Side-chain changes in a nanobody modelled against a Roadblock/LAMTOR2 domain protein

The starting design is a 123-residue nanobody that lays its third binding loop, CDR3, along a strand of its target, a Roadblock/LAMTOR2 domain-containing protein from the platypus, Ornithorhynchus anatinus. Every structure and binding outcome here comes from computation, not experiment.

Target sequence: MPLGDRGRGWPLRRLRSALRGSEAVLQRILSHRGVVGAMVIRADGIPLKTSLNYTTTVQYGRHLHHLIELAGYAVKEFNPQDALTLLRIRTEKYEILVIPDNLIFQATFCNF

Starting nanobody: EVQLLESGGGEVQPGGSLRLSCAASGFTFSDYGMSWYRQAPGKQREWVSVIDTDGSTGYAESVKGRFTISRDNAKNTLYLQMSSLRAEDTAVYYCVRIDQDRDGNWVILDFYWGQGTLVTVKP

Backbone model:
């Protein structure tokens, strides 16, 4: 038999609360000019919400999760009293804004 | 109640093949995209493949060309045909239902996962 939510170790109530907060923010983000997509990824890399196709979401989510870990480590090495709050990646074609959180991270994709 | 039950795992030699199944109940199967994930011991879960309601598919680069996802909506069953298996394919494999919001603007992975089925590729 599959285990219920309460038997799985992650506190589902906390995750659902984080998702509700992020949904309102994501809807406002998608309304902005130039925004072409957004995603919400759980701290272990599992996608929770996306406006992009699944393959793109999973591949970008894997890479962004790794980058957040490295950037967070670097920030702590520079100053143990500091924390990563925003990662901005600008390419020739678009910009990715990544907002880390303890339970999830959000990534927004914008055209110029 | 949504239930997903994986089966078909087992031991296989390198280069061998296995077919995994996921029996779904408690929802209208044809209305949802489905996905396979896997988790090797000591590692995080990783995405393997997805199939949407329109039949379109996606694969992780590590399995592309070796694995084929399919579904049988009449039997409420998701499949993963695995071939050319390698040691790094050893993992517990999970099927996952994919939701979409009412307006279709967001694709949501819900938390309904099966218990998994173990695939072991022996040296």
């Amino acid at each position: 038999m599959p285990l219920g939510d309460r038997g799985r170790g992650w506190p589902l109530r906390r995750l659902r609360s984080a998702l509700r907060g992020s949904e309102a923010v994501l809807q406002r983000i998608l309304s902005h000019r130039g925004v072409v997509g957004a995603m919400v990824i759980r701290a272990d890399g599992i996608p929770l919400k996306t406006s992009l196709n699944y393959t793109t979401t999973v591949q970008y989510g894997r890479h962004l999760h790794h980058l957040i870990e490295l950037a967070g480590y670097a920030v702590k090495e520079f100053n143990p009293q500091d924390a990563l709050t925003l990662l901005r990646i600008r390419t020739e074609k678009y910009e990715i804004l990544v907002i880390p959180d303890n339970l999830i991270f959000q990534a927004t994709f914008c055209n110029f | 109640e949504v239930q997903l039950l994986e089966s078909g795992g087992g031991e296989v030699q390198p280069g061998g093949s296995l077919r995994l199944s996921c029996a779904a109940s408690g929802f209208t199967f044809s209305d949802y995209g489905m996905s396979w994930y896997r988790q090797a011991p000591g590692k995080q879960r990783e995405w393997v493949s997805v199939i949407d309601t329109d039949g379109s598919t996606g694969y992780a680069e590590s399995v592309k060309g070796r694995f084929t996802i399919s579904r049988d909506n009449a039997k409420n069953t998701l499949y993963l045909q695995m071939s050319s298996l390698r040691a790094e394919d050893t993992a517990v494999y999970y099927c996952v239902r994919i939701d979409q919001d009412r307006d279709g603007n967001w694709v949501i992975l819900d938390f309904y996962w099966g218990q998994g089925t173990l695939v072991t590729v022996k040296p």

Numbering is sequential along each chain, with no antibody scheme. In CDR3, Val107 and Leu109 form backbone-to-backbone hydrogen bonds with target Thr50 and Leu48, while Trp106 lies against target Leu26, Gln27, Leu30, Ala38, Lys49 and Thr50. Nanobody Val50 and Ile98 meet target Tyr54 on a helix. From the framework, Trp47 covers target Val58 and Gln59, and Tyr37 and Trp113 rest on target Ile46.

The first trial, Phe111→Gln in CDR3, leaves predicted binding essentially unchanged. The phenylalanine only grazes target Leu12, and glutamine finds no lasting partner, although the pose shifts. The starting design remains the parent, the best design so far and the basis of the next trial.

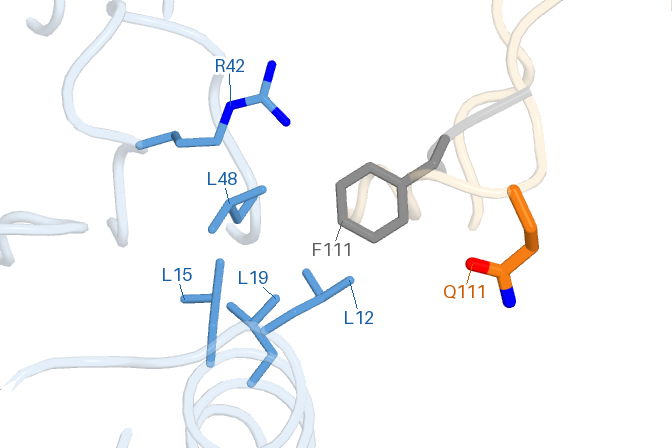
Phe111→Gln near target Leu12, Leu15 and Leu48, with the old side chain gray, the new one orange and target residues blue. Each close-up shows one of several predicted models, with close polar atoms joined by dashes; the text goes by what most predictions agree on, which may be fewer bonds.

With Trp106→Asn, the modelled interaction gets weaker. The variant cannot be placed reliably, so its contacts are unknown, but a small amide is unlikely to replace a broad indole ring against target Leu26, Leu30 and Ala38.

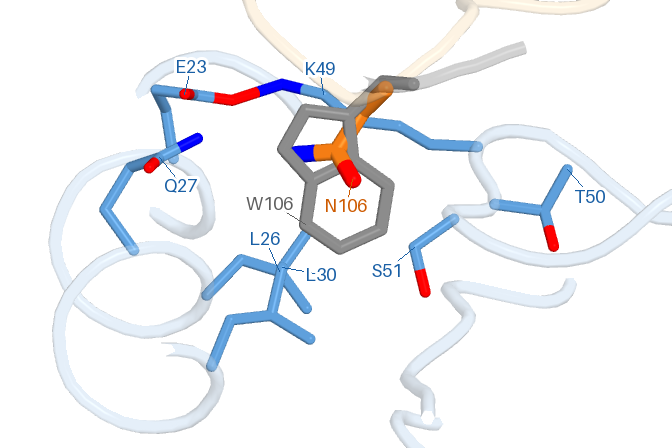
Trp106→Asn among target Leu26, Leu30, Lys49 and Thr50.

Trp106→Lys underperforms in silico, again without a trustworthy pose. Lysine is long but has no flat face, and it would bring a positive charge to a largely nonpolar patch beside target Lys49.

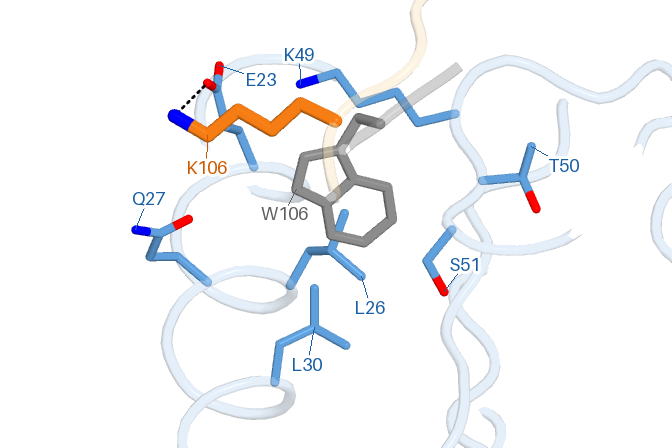
Trp106→Lys with target Glu23, Leu26, Leu30 and Lys49.

Val107→Pro together with Leu109→Met reduces predicted binding, and no dependable pose emerges. Both positions pair with the target strand in the parent. Proline lacks an amide hydrogen and constrains the backbone, making it the likelier culprit, although this trial cannot separate the mutations.

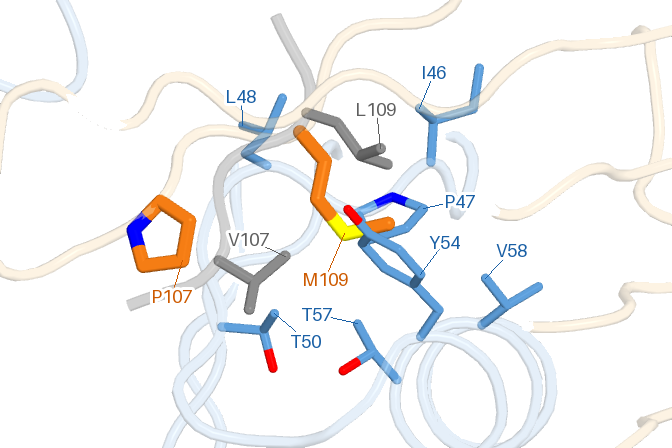
Val107→Pro and Leu109→Met beside target Pro47, Leu48, Thr50 and Tyr54.

The CDR2 variant Gly58→Pro is predicted to bind more weakly. The glycine only brushes target Thr55, and the variant's placement is uncertain. Contacts explain little here; proline may disturb a backbone shape that glycine allows.

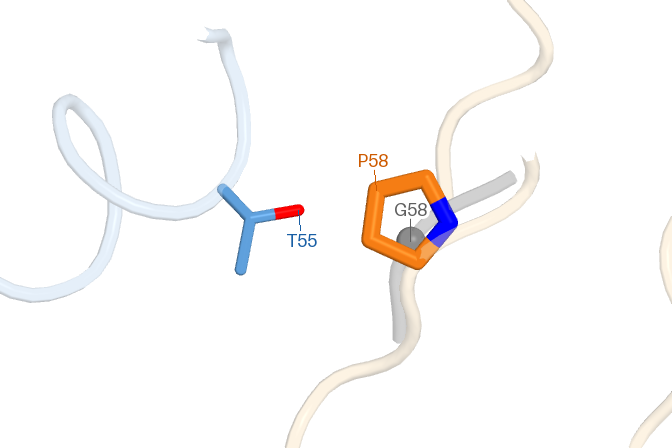
Gly58→Pro near target Thr55, with the variant laid onto the parent's pose.

Combining Asn105→Asp with Leu109→Met in CDR3 improves predicted binding. Methionine keeps leucine's contact with target Pro47 and its backbone bond to target Leu48, and also lies against target Leu48, Thr50, Tyr54 and Thr57. Residue 105 remains peripheral. The pose shifts, and framework Glu46 gains a salt bridge with target Arg62. Broader packing by the flexible methionine is a plausible cause, though neither mutation is tested alone. This variant becomes the parent.

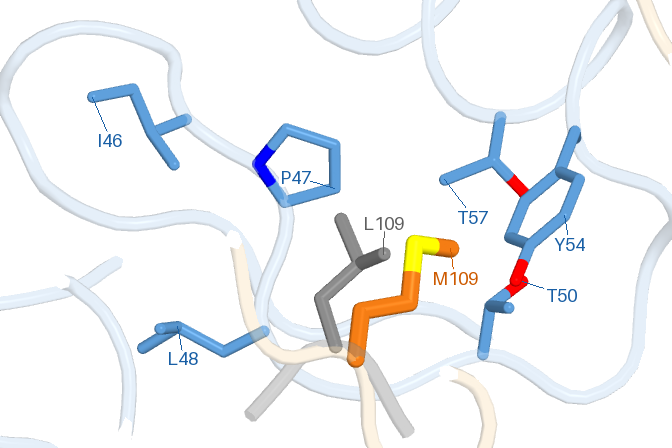
Leu109→Met with target Pro47, Leu48, Thr50, Tyr54 and Thr57.

Gln100→Tyr, in CDR3, underperforms the new parent in silico. Glutamine scarcely reaches target Tyr54, whereas tyrosine packs against it. The contacts do not explain the loss, and they show that added packing need not help.

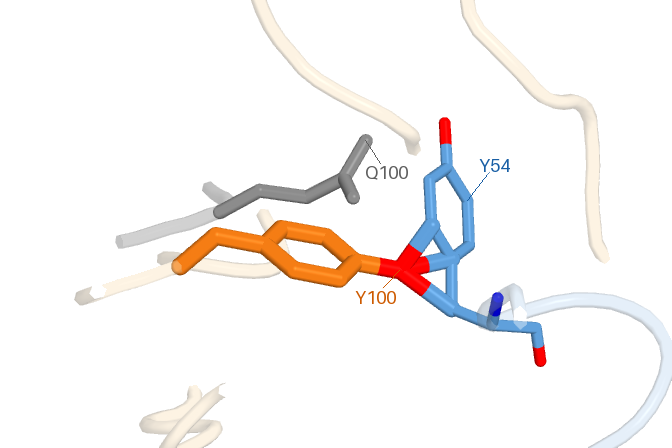
Gln100→Tyr beside target Tyr54.

The modelled interaction gets weaker with Asp99→Phe and Asp101→Val. Neither CDR3 position holds a steady target contact before or after. Elsewhere, nanobody Tyr37 gains a hydrogen bond to target Tyr54, and nanobody Met109 loses target Thr57. The aspartates may suit the loop's shape or solvent exposure better than hydrophobic residues do.

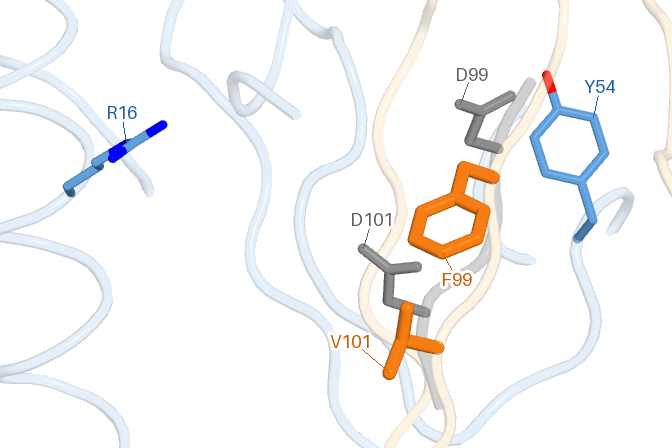
Asp99→Phe and Asp101→Val with target Arg16 and Tyr54.

Predicted binding is about the same after Val50→Thr in CDR2 and Phe111→Met in CDR3. Position 50 exchanges target Val58, its partner in this parent, for target Tyr54. The parent's Phe111 sits on target Ile46 and Pro47; methionine keeps both and adds target Tyr54. Nanobody Met109 again loses target Thr57. These rearrangements bring no net advantage, and the parent is kept.

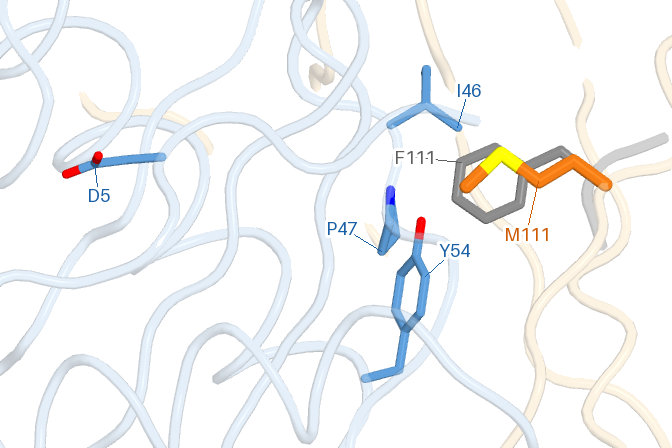
Phe111→Met near target Ile46, Pro47 and Tyr54.

The Trp106→Arg variant is predicted to bind far more weakly, and it has no credible pose. Arginine offers a planar group, but a charged one. As with asparagine and lysine, a polar side chain seems a poor match for target Leu26, Leu30 and Ala38.

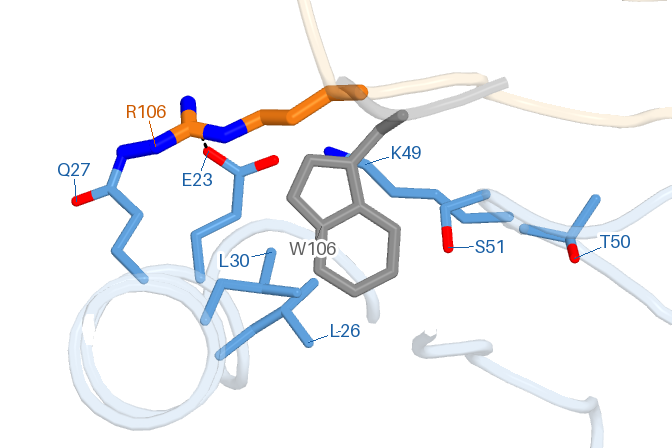
Trp106→Arg among target Leu26, Leu30, Lys49 and Thr50.

Tyr112→Asp, at the end of CDR3, reduces predicted binding. The tyrosine leans on target Arg6, while aspartate has no stable partner. Nanobody Ile108 and Met109 also lose their contacts with target Lys49 and Thr57, respectively, suggesting a disturbance along the loop.

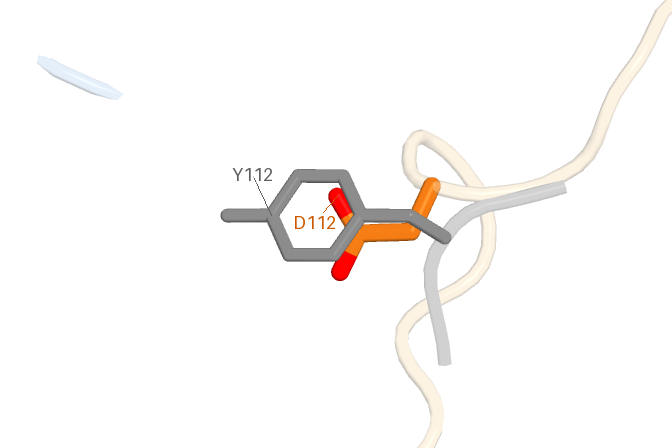
Tyr112→Asp, with the parent laid onto the new pose and no target residue close enough to draw.

With Gln100→Asp, the design underperforms in silico. The glancing contact with target Tyr54 disappears, as does nanobody Met109's contact with target Thr57. Since both tyrosine and aspartate fare worse here, glutamine may serve the loop in a way that target contacts do not reveal.

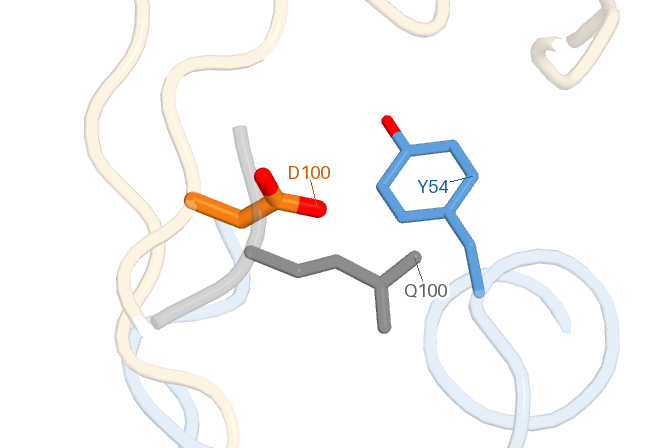
Gln100→Asp near target Tyr54.

The CDR3 pair Ile108→Val and Asp110→Asn makes no appreciable difference to predicted binding and is not carried forward. The shorter valine still rests on target Lys49, and asparagine gives up only a marginal contact with target Leu12.

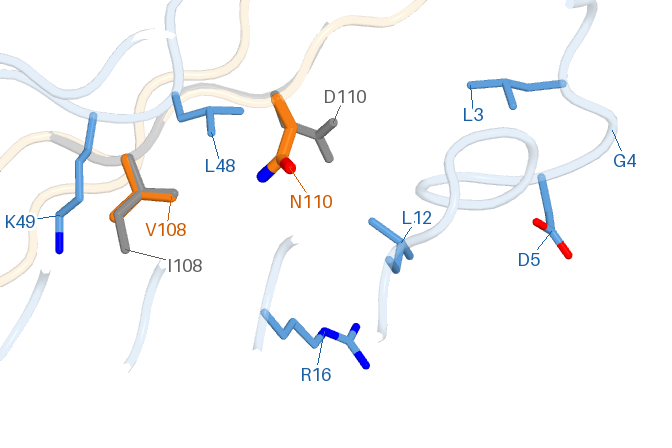
Ile108→Val and Asp110→Asn with target Leu12, Leu48 and Lys49.

Trp106→Leu with Phe111→Met weakens the modelled interaction. Leucine still meets target Leu26, Leu30 and Thr50 and adds Ser51, but misses target Ala38 and Lys49. Methionine retains target Ile46 and Pro47, while framework Gln44 parts from target Asp44. Because Phe111→Met is tolerated in an earlier pairing, the smaller side chain at 106 is the more probable cause.

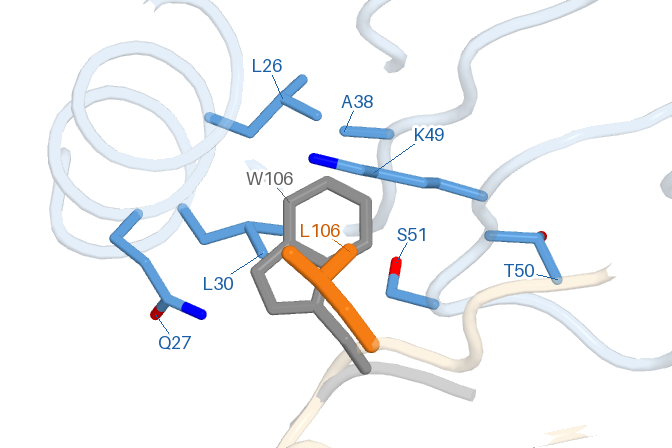
Trp106→Leu among target Leu26, Leu30, Ala38 and Lys49.

Tyr112→Phe performs on a par with the parent in silico and is not retained. The pose shifts, and the contact with target Arg6 is lost. Aspartate loses the same contact yet fares worse, so the ring may matter mainly to the nanobody's own structure, or a charge may be unwelcome here.

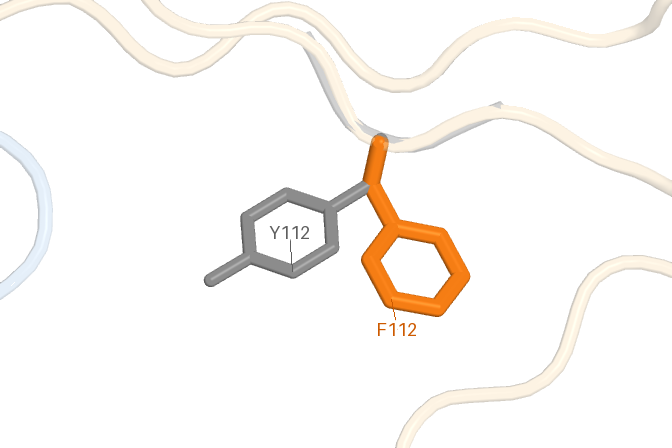
Tyr112→Phe, with the parent laid onto the new pose and no target residue within drawing range.

With Phe111→Tyr, the modelled interaction gets stronger. The ring stays on target Ile46 and Pro47 and now also meets target Tyr54, and the residue gains hydrogen bonds to that tyrosine and to the backbone of target Pro47. Nanobody Tyr37 also bonds to target Tyr54, while nanobody Met109 trades target Thr57 for Lys49. The added hydroxyl probably helps by finding polar partners without sacrificing ring packing. This variant becomes the parent.

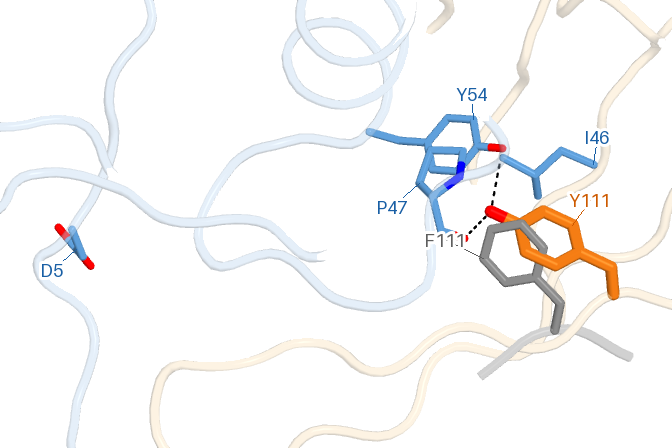
Phe111→Tyr beside target Ile46, Pro47 and Tyr54.

Gly33→Met, in CDR1, outperforms that parent in silico. Glycine has no consistent target contact, whereas methionine reaches target Tyr54 in a shifted pose. It plausibly adds nonpolar cover to a ring already contacted by several nanobody side chains. The mutation is carried forward.

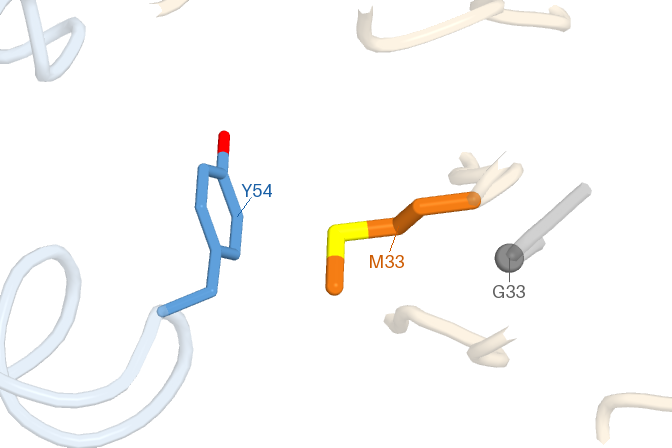
Gly33→Met next to target Tyr54.

Predicted binding is reduced by Met109→Arg. Arginine preserves the backbone bond to target Leu48 and the contact with target Tyr54, but loses methionine's packing along target Pro47, Leu48, Lys49 and Thr50, which likely accounts for the decline. Framework Arg45 gains a salt bridge with target Asp44 but also approaches the like charge of target Arg42. The parent stands.

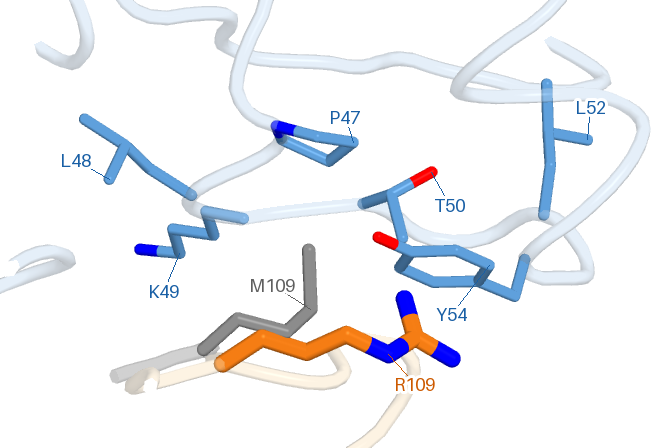
Met109→Arg with target Pro47, Leu48, Lys49, Thr50 and Tyr54.

The best design overall carries Gly33→Met, Asn105→Asp, Leu109→Met and Phe111→Tyr. It is predicted to bind far more tightly than the start, with moderate confidence in its modelled interface.

Final nanobody: EVQLLESGGGEVQPGGSLRLSCAASGFTFSDYMMSWYRQAPGKQREWVSVIDTDGSTGYAESVKGRFTISRDNAKNTLYLQMSSLRAEDTAVYYCVRIDQDRDGDWVIMDYYWGQGTLVTVKP

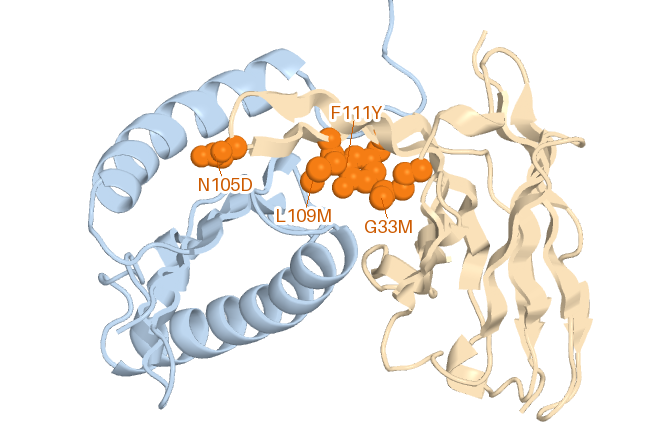
The final complex, with the target pale blue, the nanobody pale orange and side chains that differ from the start as orange spheres.

Against this target, the predictions favor a CDR3 whose backbone at 107 and 109 pairs with target Thr50 and Leu48, anchored by tryptophan at 106 on the nonpolar patch of target Leu26, Leu30 and Ala38. They also favor surrounding target Tyr54 with flexible nonpolar methionines at nanobody positions 33 and 109 and hydrogen-bonding tyrosines at 37 and 111. Framework Trp47 and Trp113 supply further packing, although neither is varied. Conservative changes at nanobody positions 50, 108, 110 and 112 appear tolerated. The predictions disfavor polar or smaller residues at 106, arginine at 109, aspartate at 112, tyrosine or aspartate at 100, paired hydrophobic replacements at 99 and 101, and proline at 58 or, probably, 107.